# Substitutions in a minibinder against RecX

The target was the bacterial regulatory protein RecX.

Target sequence: MSAQLTDEEALNRVASYCSAAEHCRAEVNEKLQRWGIAYETIARILERLETEKYIDDERYCRAFVNDKFRFAKWGKMKIAQGLYMKKIPSDVAWRHLNEIDEEEYLSILRDLLASKRKSIHAKDDYELNGKLMRFAVSRGFELKDIRRCIEIPEEEEQFS

Starting binder sequence: RRRFDEFDEEFELYLEAILEDAGGEDFAAAFAMFLRFFRIFLLSRGVDDREEIARYFRRWYRLFLRIYRRHYR

Backbone model:
Amino acid sequence: MSAQLTDEEALNRVASYCSAAEHCRAEVNEKLQRWGIAYETIARILERLETEKYIDDERYCRAFVNDKFRFAKWGKMKIAQGLYMKKIPSDVAWRHLNEIDEEEYLSILRDLLASKRKSIHAKDDYELNGKLMRFAVSRGFELKDIRRCIEIPEEEEQFS
Amino acid sequence: RRRFDEFDEEFELYLEAILEDAGGEDFAAAFAMFLRFFRIFLLSRGVDDREEIARYFRRWYRLFLRIYRRHYR
Repeated sequence: MSAQLTDEEALNRVASYCSAAEHCRAEVNEKLQRWGIAYETIARILERLETEKYIDDERYCRAFVNDKFRFAKWGKMKIAQGLYMKKIPSDVAWRHLNEIDEEEYLSILRDLLASKRKSIHAKDDYELNGKLMRFAVSRGFELKDIRRCIEIPEEEEQFS
Repeated sequence: RRRFDEFDEEFELYLEAILEDAGGEDFAAAFAMFLRFFRIFLLSRGVDDREEIARYFRRWYRLFLRIYRRHYR
């Protein structure tokens, strides 16, 4: 009855979904499953959507990395976790993550640390730096980058 | 000479921060989170040797249990 869609009806509905916003293959697969679409039909629809470029996991990955880095201010480890949950292959994910400009990446991290420093209560610099490090790790930044930003904070953090 | 491994220090900090933020998770959910971070962490550091991965798992699983007990008693 009305719960059973033809292949074309399901395709039209999901194509509209993909046109409204960028989605990865995994998100579309989950959506079709929630609509009750049969397994074999899902496979055909996904292949069609990829062929016609309604979805493209490379394009999705690039957009996800840019969005999370620039606007959510996530470090690479946290972005990588998000992409893993989206079933993006590790080699694709790290190719795009490694394209982030190093100076821009460290600038974002320094800004986050400067902002966080204002809200930290610490008795000395050792305790302060420990709290900053744990905060930055929780945002997905790597220890090697965090240490560089903490070790040269005076000129950049005092310049306001 | 003793072997020094910064991965142990970094992973502990990462795991403590993530599990502290999660708060109140049951063991299955916390363990799934541990496994996800464990895999992503080793991949990002280029660790792909199966014996080396197994050694890290045994060490860091004990670390996970210690942290979990502190947060989820």

All structures and effects described here were predicted by a model, and none was tested by experiment.

## Helix 2 beside target Y84 and S90

The first step was R39E/L43R. In helix 2 of the binder, R39 had only grazed target Y84, and L43 target S90. Predicted binding was improved, and the variant became the parent sequence. E39 packed against Y84 and hydrogen-bonded to it, while R43 stayed at the fringe of S90. The new bond may have helped, although the two effects could not be separated and binder E6 lost a salt bridge to target R147.

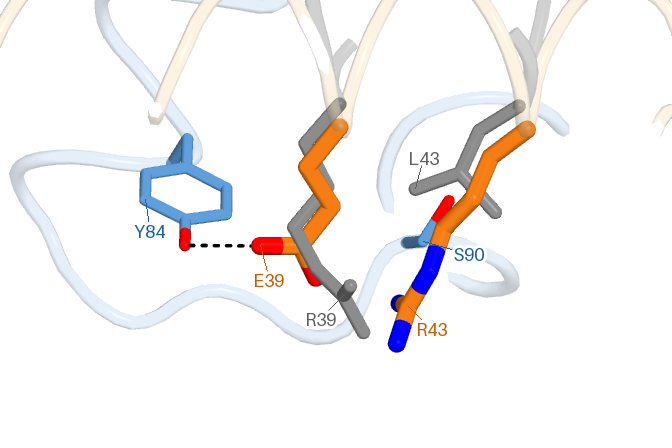
R39E/L43R near target Y84 and S90, with old side chains in gray, new ones in orange and target residues in blue. Here and below, any dashes link polar atoms that lie close in one sampled model; the text goes by what most predictions agree on, which may be fewer bonds.

## Helix 1 along target R134 to L143

A17V enlarged a helix 1 alanine that had rested on target S138. The modelled interaction got stronger, and V17 was kept. Valine reached target R134 and V137 as well as S138, so its two extra methyl groups probably filled space that alanine had left open.

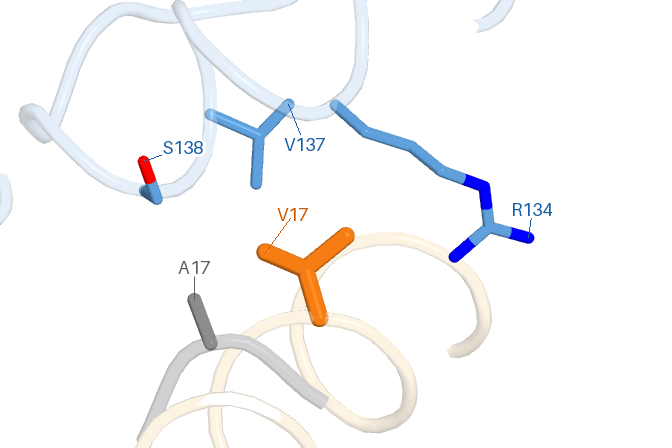
A17V with target R134, V137 and S138.

E10S shortened a helix 1 side chain that had lain against target L143. This variant was superior by the score and became the parent sequence. S10 hydrogen-bonded to target E142 and to the backbone of L143. A small, neutral hydroxyl probably suited these partners, and it removed a negative charge from the neighborhood of the acidic E142.

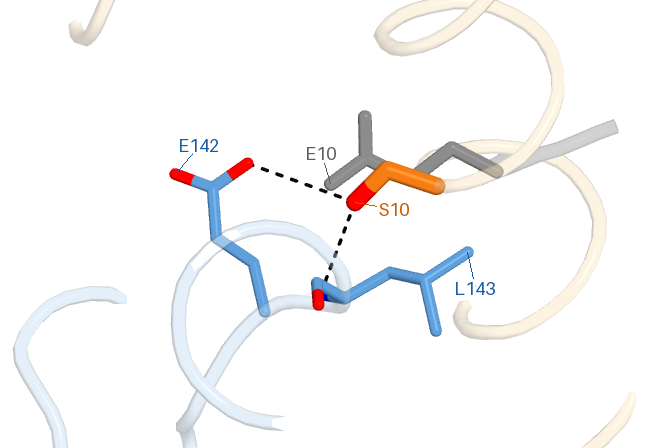
E10S with target E142 and L143.

## Polar contacts on both helices

E20L/S44G replaced a helix 1 glutamate that had formed a salt bridge with target R134 and a helix 2 serine that had packed against target M77 and W94. The pair was predicted to be harmful and was dropped. L20 found no lasting partner and G44 only brushed W94, although the backbone of binder I40 gained a hydrogen bond to W94. The lost charge pair, the lost packing or glycine's tendency to loosen a helix could each have contributed.

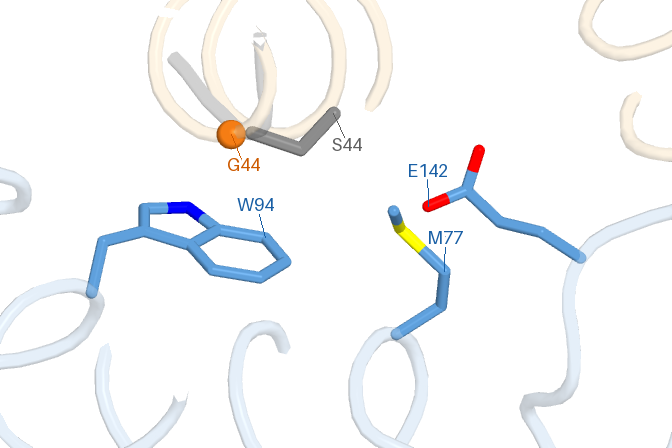
S44G with target M77, W94 and E142.

The next step was S10Q/E16N/E39K. Binder S10 had hydrogen-bonded to target E142 and the L143 backbone, while E16 lay at the edge of target R134 and E39 at the edge of target Y84 and S90. Predicted binding was greatly reduced, and the parent sequence stayed. The model could not place this variant reliably, so no new contacts could be read and no single substitution could be blamed.

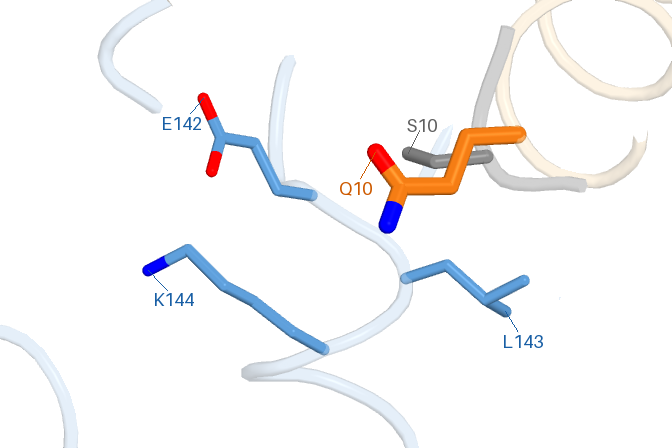
S10Q with target E142, L143 and K144.

R45E reversed the charge of a helix 2 arginine that had formed a salt bridge with target E142 and lain against K144. The variant was far inferior by the score and was rejected. No dependable arrangement of the complex emerged. Turning an attraction to E142 into a repulsion was the likely cause.

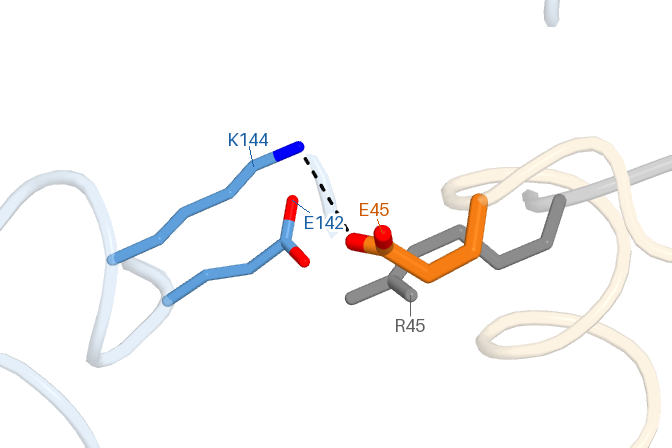
R45E with target E142 and K144.

E39D removed one methylene from a binder glutamate that by then only skimmed target Y84 and S90. Predicted binding was essentially unchanged, and E39 remained. D39 still touched Y84 lightly, suggesting that the length of the acid mattered little at this rim position.

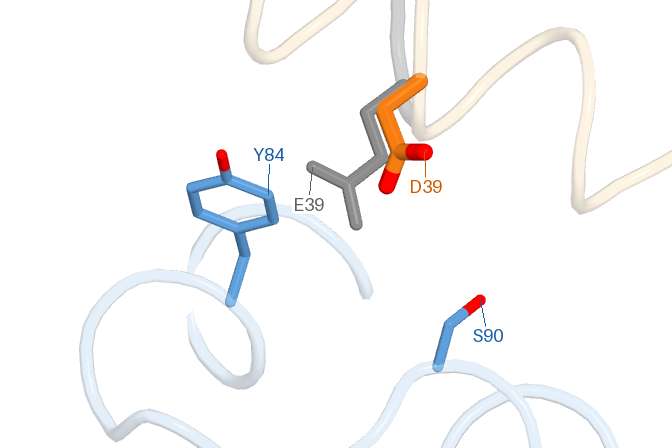
E39D with target Y84 and S90.

S10D/Y14L/V47I altered three binder residues. S10 had held its two hydrogen bonds, Y14 in helix 1 had packed against target M77, V137 and G140, and the loop residue V47 had made no persistent contact. The variant was predicted to bind more weakly and was set aside. D10 traded the hydrogen bonds for packing on target L143 and a salt bridge to R147, L14 hardly reached M77 and V137, and I47 remained unengaged. Losing the broad aromatic ring plausibly cost packing, but that effect was not isolated.

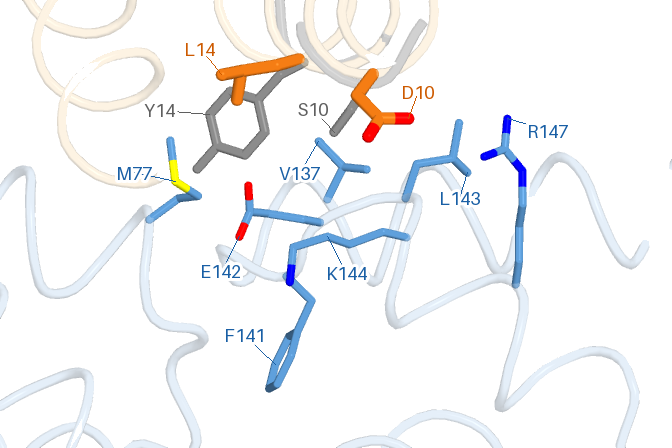
Y14L and S10D with target M77, V137, F141 to K144, and R147.

## The target Q81 and Y84 patch and the interface margins

R36M replaced a helix 2 arginine that had lain across target Y84 and M85. It was predicted to be helpful and joined the parent sequence. M36 packed against target Q81 and Y84, and binder L13 picked up a contact with target M133. A flexible, nonpolar chain could probably cover the Y84 ring without the cost of partly burying a charge.

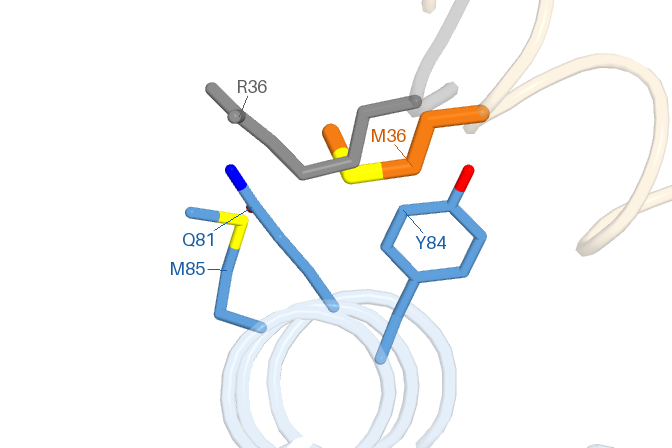
R36M with target Q81, Y84 and M85.

R1L changed the binder's N-terminal residue, which had made only glancing contact with target F159. The substitution was predicted to be harmless but offered no clear gain, so it was not kept. L1 had no stable partner, as might be expected of a loose chain end. Binder E6 gained packing and a hydrogen bond to the backbone of target K144, with no evident benefit.

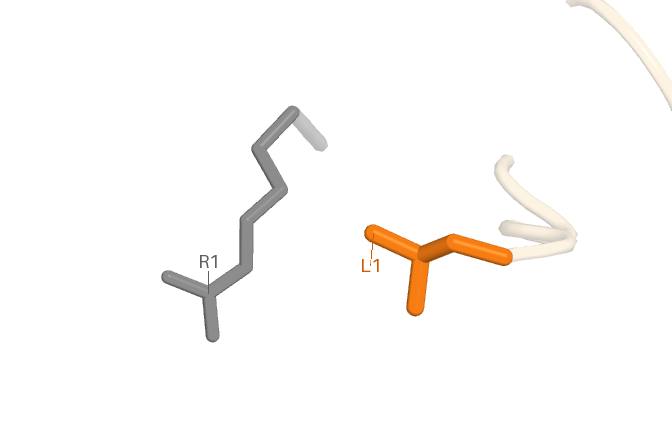
R1L, with the old binder laid onto the new pose and no target residue near enough to draw.

M36H/R45K replaced the binder methionine on target Q81 and Y84 and the arginine paired with target E142. The modelled interaction got much weaker, and both were discarded. The binder's placement was too uncertain to give contacts. Keeping a positive charge at position 45 did not preserve the complex here, although H36 could also have been responsible.

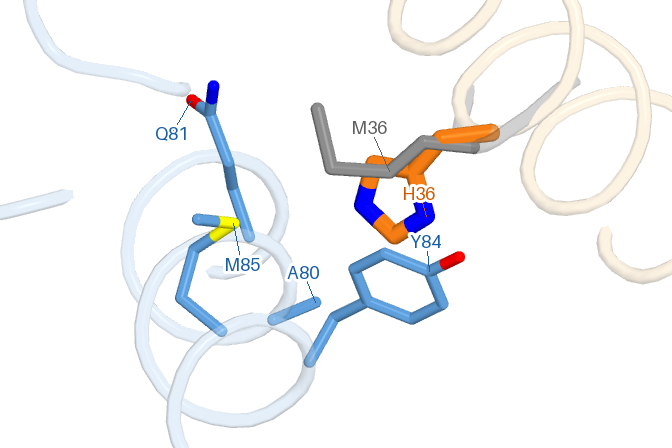
M36H with target A80, Q81, Y84 and M85.

M36E put an acid in place of the same methionine, which had covered target Q81 and Y84. Predicted binding was reduced, so M36 stayed. E36 kept both packing contacts and even added a hydrogen bond to Q81. Since methionine had now outperformed both arginine and glutamate, the patch appeared to prefer an uncharged side chain, with the extra bond failing to repay the removal of water from a carboxylate.

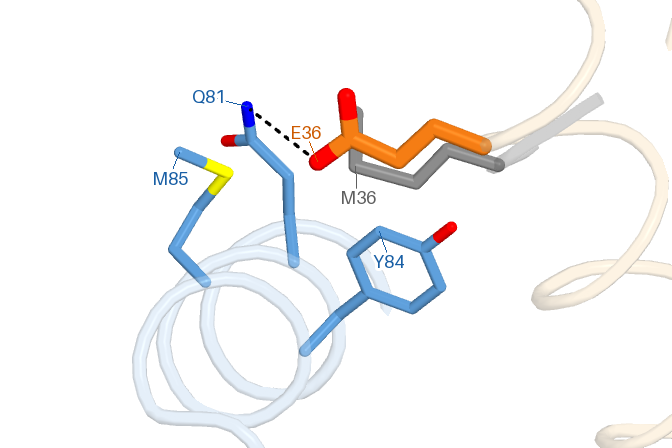
M36E with target Q81, Y84 and M85.

## Helix 1 from target L143 to R134 and Q81

S10K introduced a long, basic chain where the binder's serine had hydrogen-bonded to target E142. The variant was predicted to bind far more weakly and was not carried forward. It yielded no trustworthy binding arrangement. Length alone seemed an incomplete explanation, since glutamate had been accommodated here, and the positive charge may have been unwelcome near target K144 and R147.

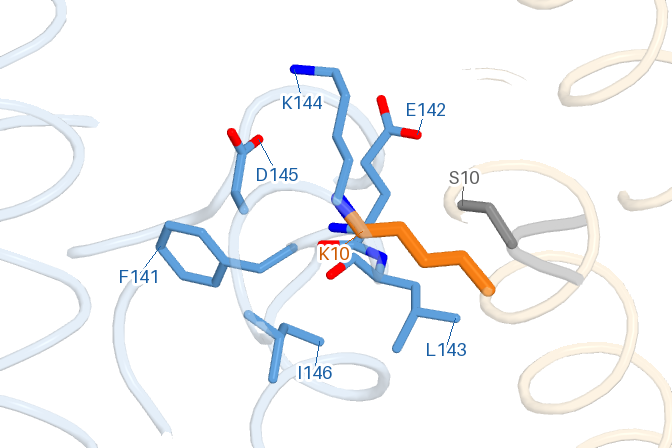
S10K, laid onto the earlier design's pose, with target F141 through I146.

In E16D/I18N/F37L, binder E16 and I18 in helix 1 had lacked consistent target contacts, while F37 in helix 2 had packed against target Q81. The combination was superior by the score and became the parent sequence. D16 formed a salt bridge with target R134, and N18 hydrogen-bonded to Q81, which L37 only grazed. Binder Y14 also bonded to Q81, and E6 regained target R147. These polar gains probably outweighed the loss of S10's bond to target E142 and some packing by binder L13 and V17, though the credit could not be divided among the three.

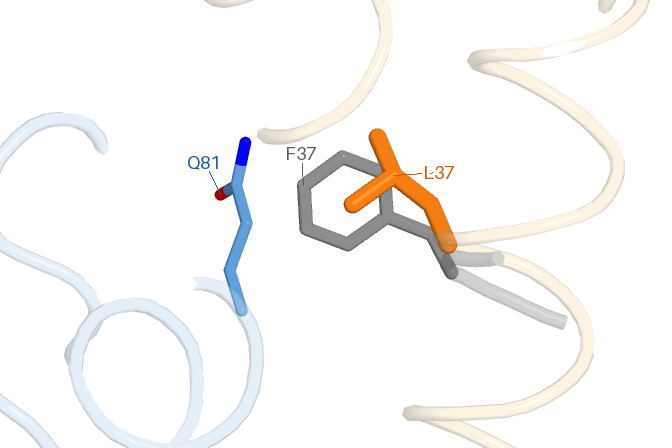
F37L with target Q81.

F7M replaced a helix 1 phenylalanine that had scarcely touched target E142. Predicted binding fell sharply, and F7 was retained. M7 made no lasting contact, and binder E6, S10 and L13 lost contacts with target R147, E142 and L143, respectively, while binder V17 and I40 gained some packing. The ring's own contact could not explain so large a loss. It may instead have helped hold helix 1 in position.

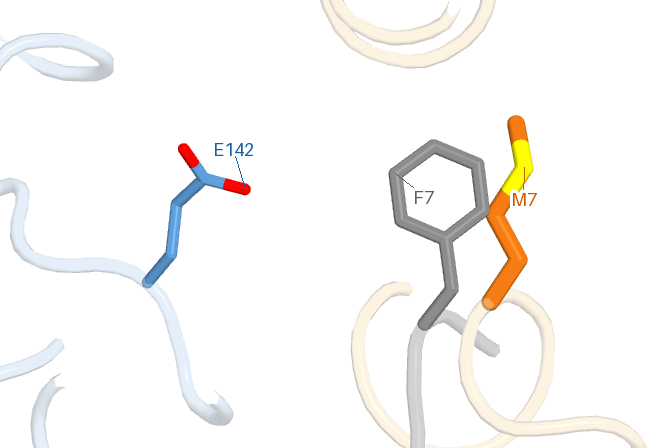
F7M with target E142.

V17Q put a longer, polar residue where the binder's valine had packed against target R134 and S138. The modelled interaction got weaker, and valine stayed. Q17 hydrogen-bonded to the R134 backbone and packed on R134 and V137, but it left S138, and binder I40 came away from target Y84. Taken with the alanine result, this suggested a site suited to a compact nonpolar group somewhat larger than a methyl.

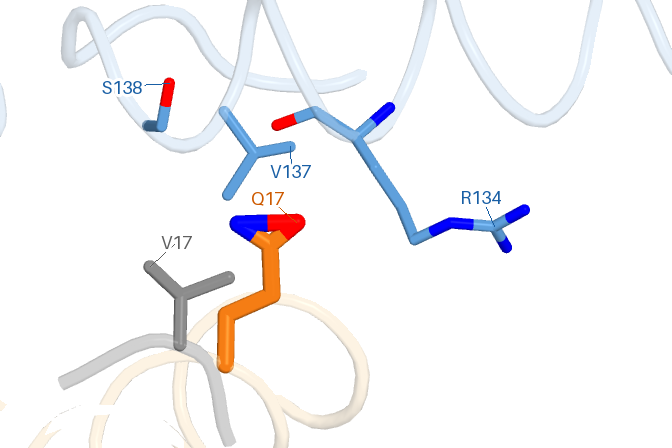
V17Q with target R134, V137 and S138.

## Helix 2 opposite target E142

R45P replaced the binder arginine that had bridged to target E142 while sitting near the like charge of target K144. It was predicted to be very harmful and was rejected. P45 had no regular partner, and binder L13, N18 and I40 lost their contacts with target L143, Q81 and Y84, respectively. Besides removing the salt bridge, proline probably distorted helix 2, because it cannot donate a backbone hydrogen bond.

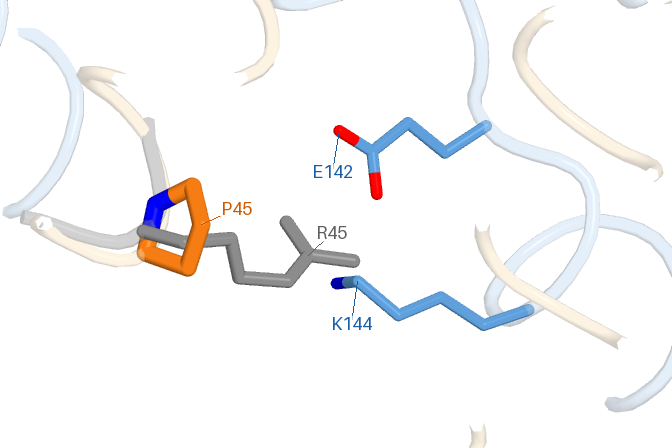
R45P with target E142 and K144.

R45H exchanged the same arginine, and its salt bridge to target E142, for histidine. By the score the variant was far inferior, so R45 remained. H45 still hydrogen-bonded to E142, but the contacts of helix 1 shifted: Y14 gained bonds to the target backbone at G140 and F141, while S10 lost its bond to target L143 and L13 its packing there. A shorter, mostly neutral ring apparently could not replace arginine's reach and charge.

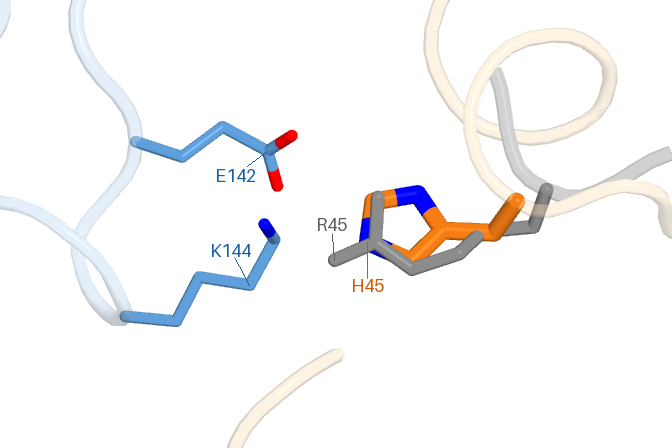
R45H with target E142 and K144.

## What RecX wants from a binder

The best design carried E10S/E16D/A17V/I18N/R36M/F37L/R39E/L43R. It was far superior to the starting sequence by the score, and its interface was predicted with confidence.

Final binder sequence: RRRFDEFDESFELYLDVNLEDAGGEDFAAAFAMFLMLFEIFLRSRGVDDREEIARYFRRWYRLFLRIYRRHYR

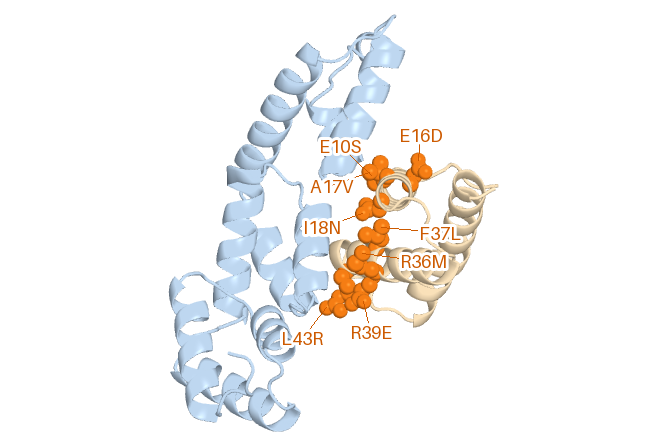
The whole final complex, with the target in pale blue, the binder in pale orange and side chains that differ from the start as orange spheres.

The predictions favored a packed center. On the binder, that meant compact, nonpolar V17 against target R134 and S138, and uncharged M36 against target Q81 and Y84. Aromatic Y14 covered target M77, Q81 and V137, although it was never changed alone. Binder L13 on target V137 and L143, I40 on A80, Q81 and Y84, and F41 on M77 supplied further hydrophobic contact but were not varied.

Around this center, the predictions favored matched polar groups, most clearly binder R45 opposite target E142 and the small hydroxyl of S10 at the target L143 backbone. With less direct evidence, they supported acids at binder positions 6 and 9 for target R147 and at 16 and 20 for target R134, N18 for target Q81, and S44 against target M77 and W94. Binder position 1 was tolerant, and position 39 accepted either acid.

The predictions argued against replacing binder R45, placing lysine at position 10, a charge at 36 or glutamine at 17, even where a substitution added a hydrogen bond. They also favored keeping the ring of binder F7, despite how little of the target it touched.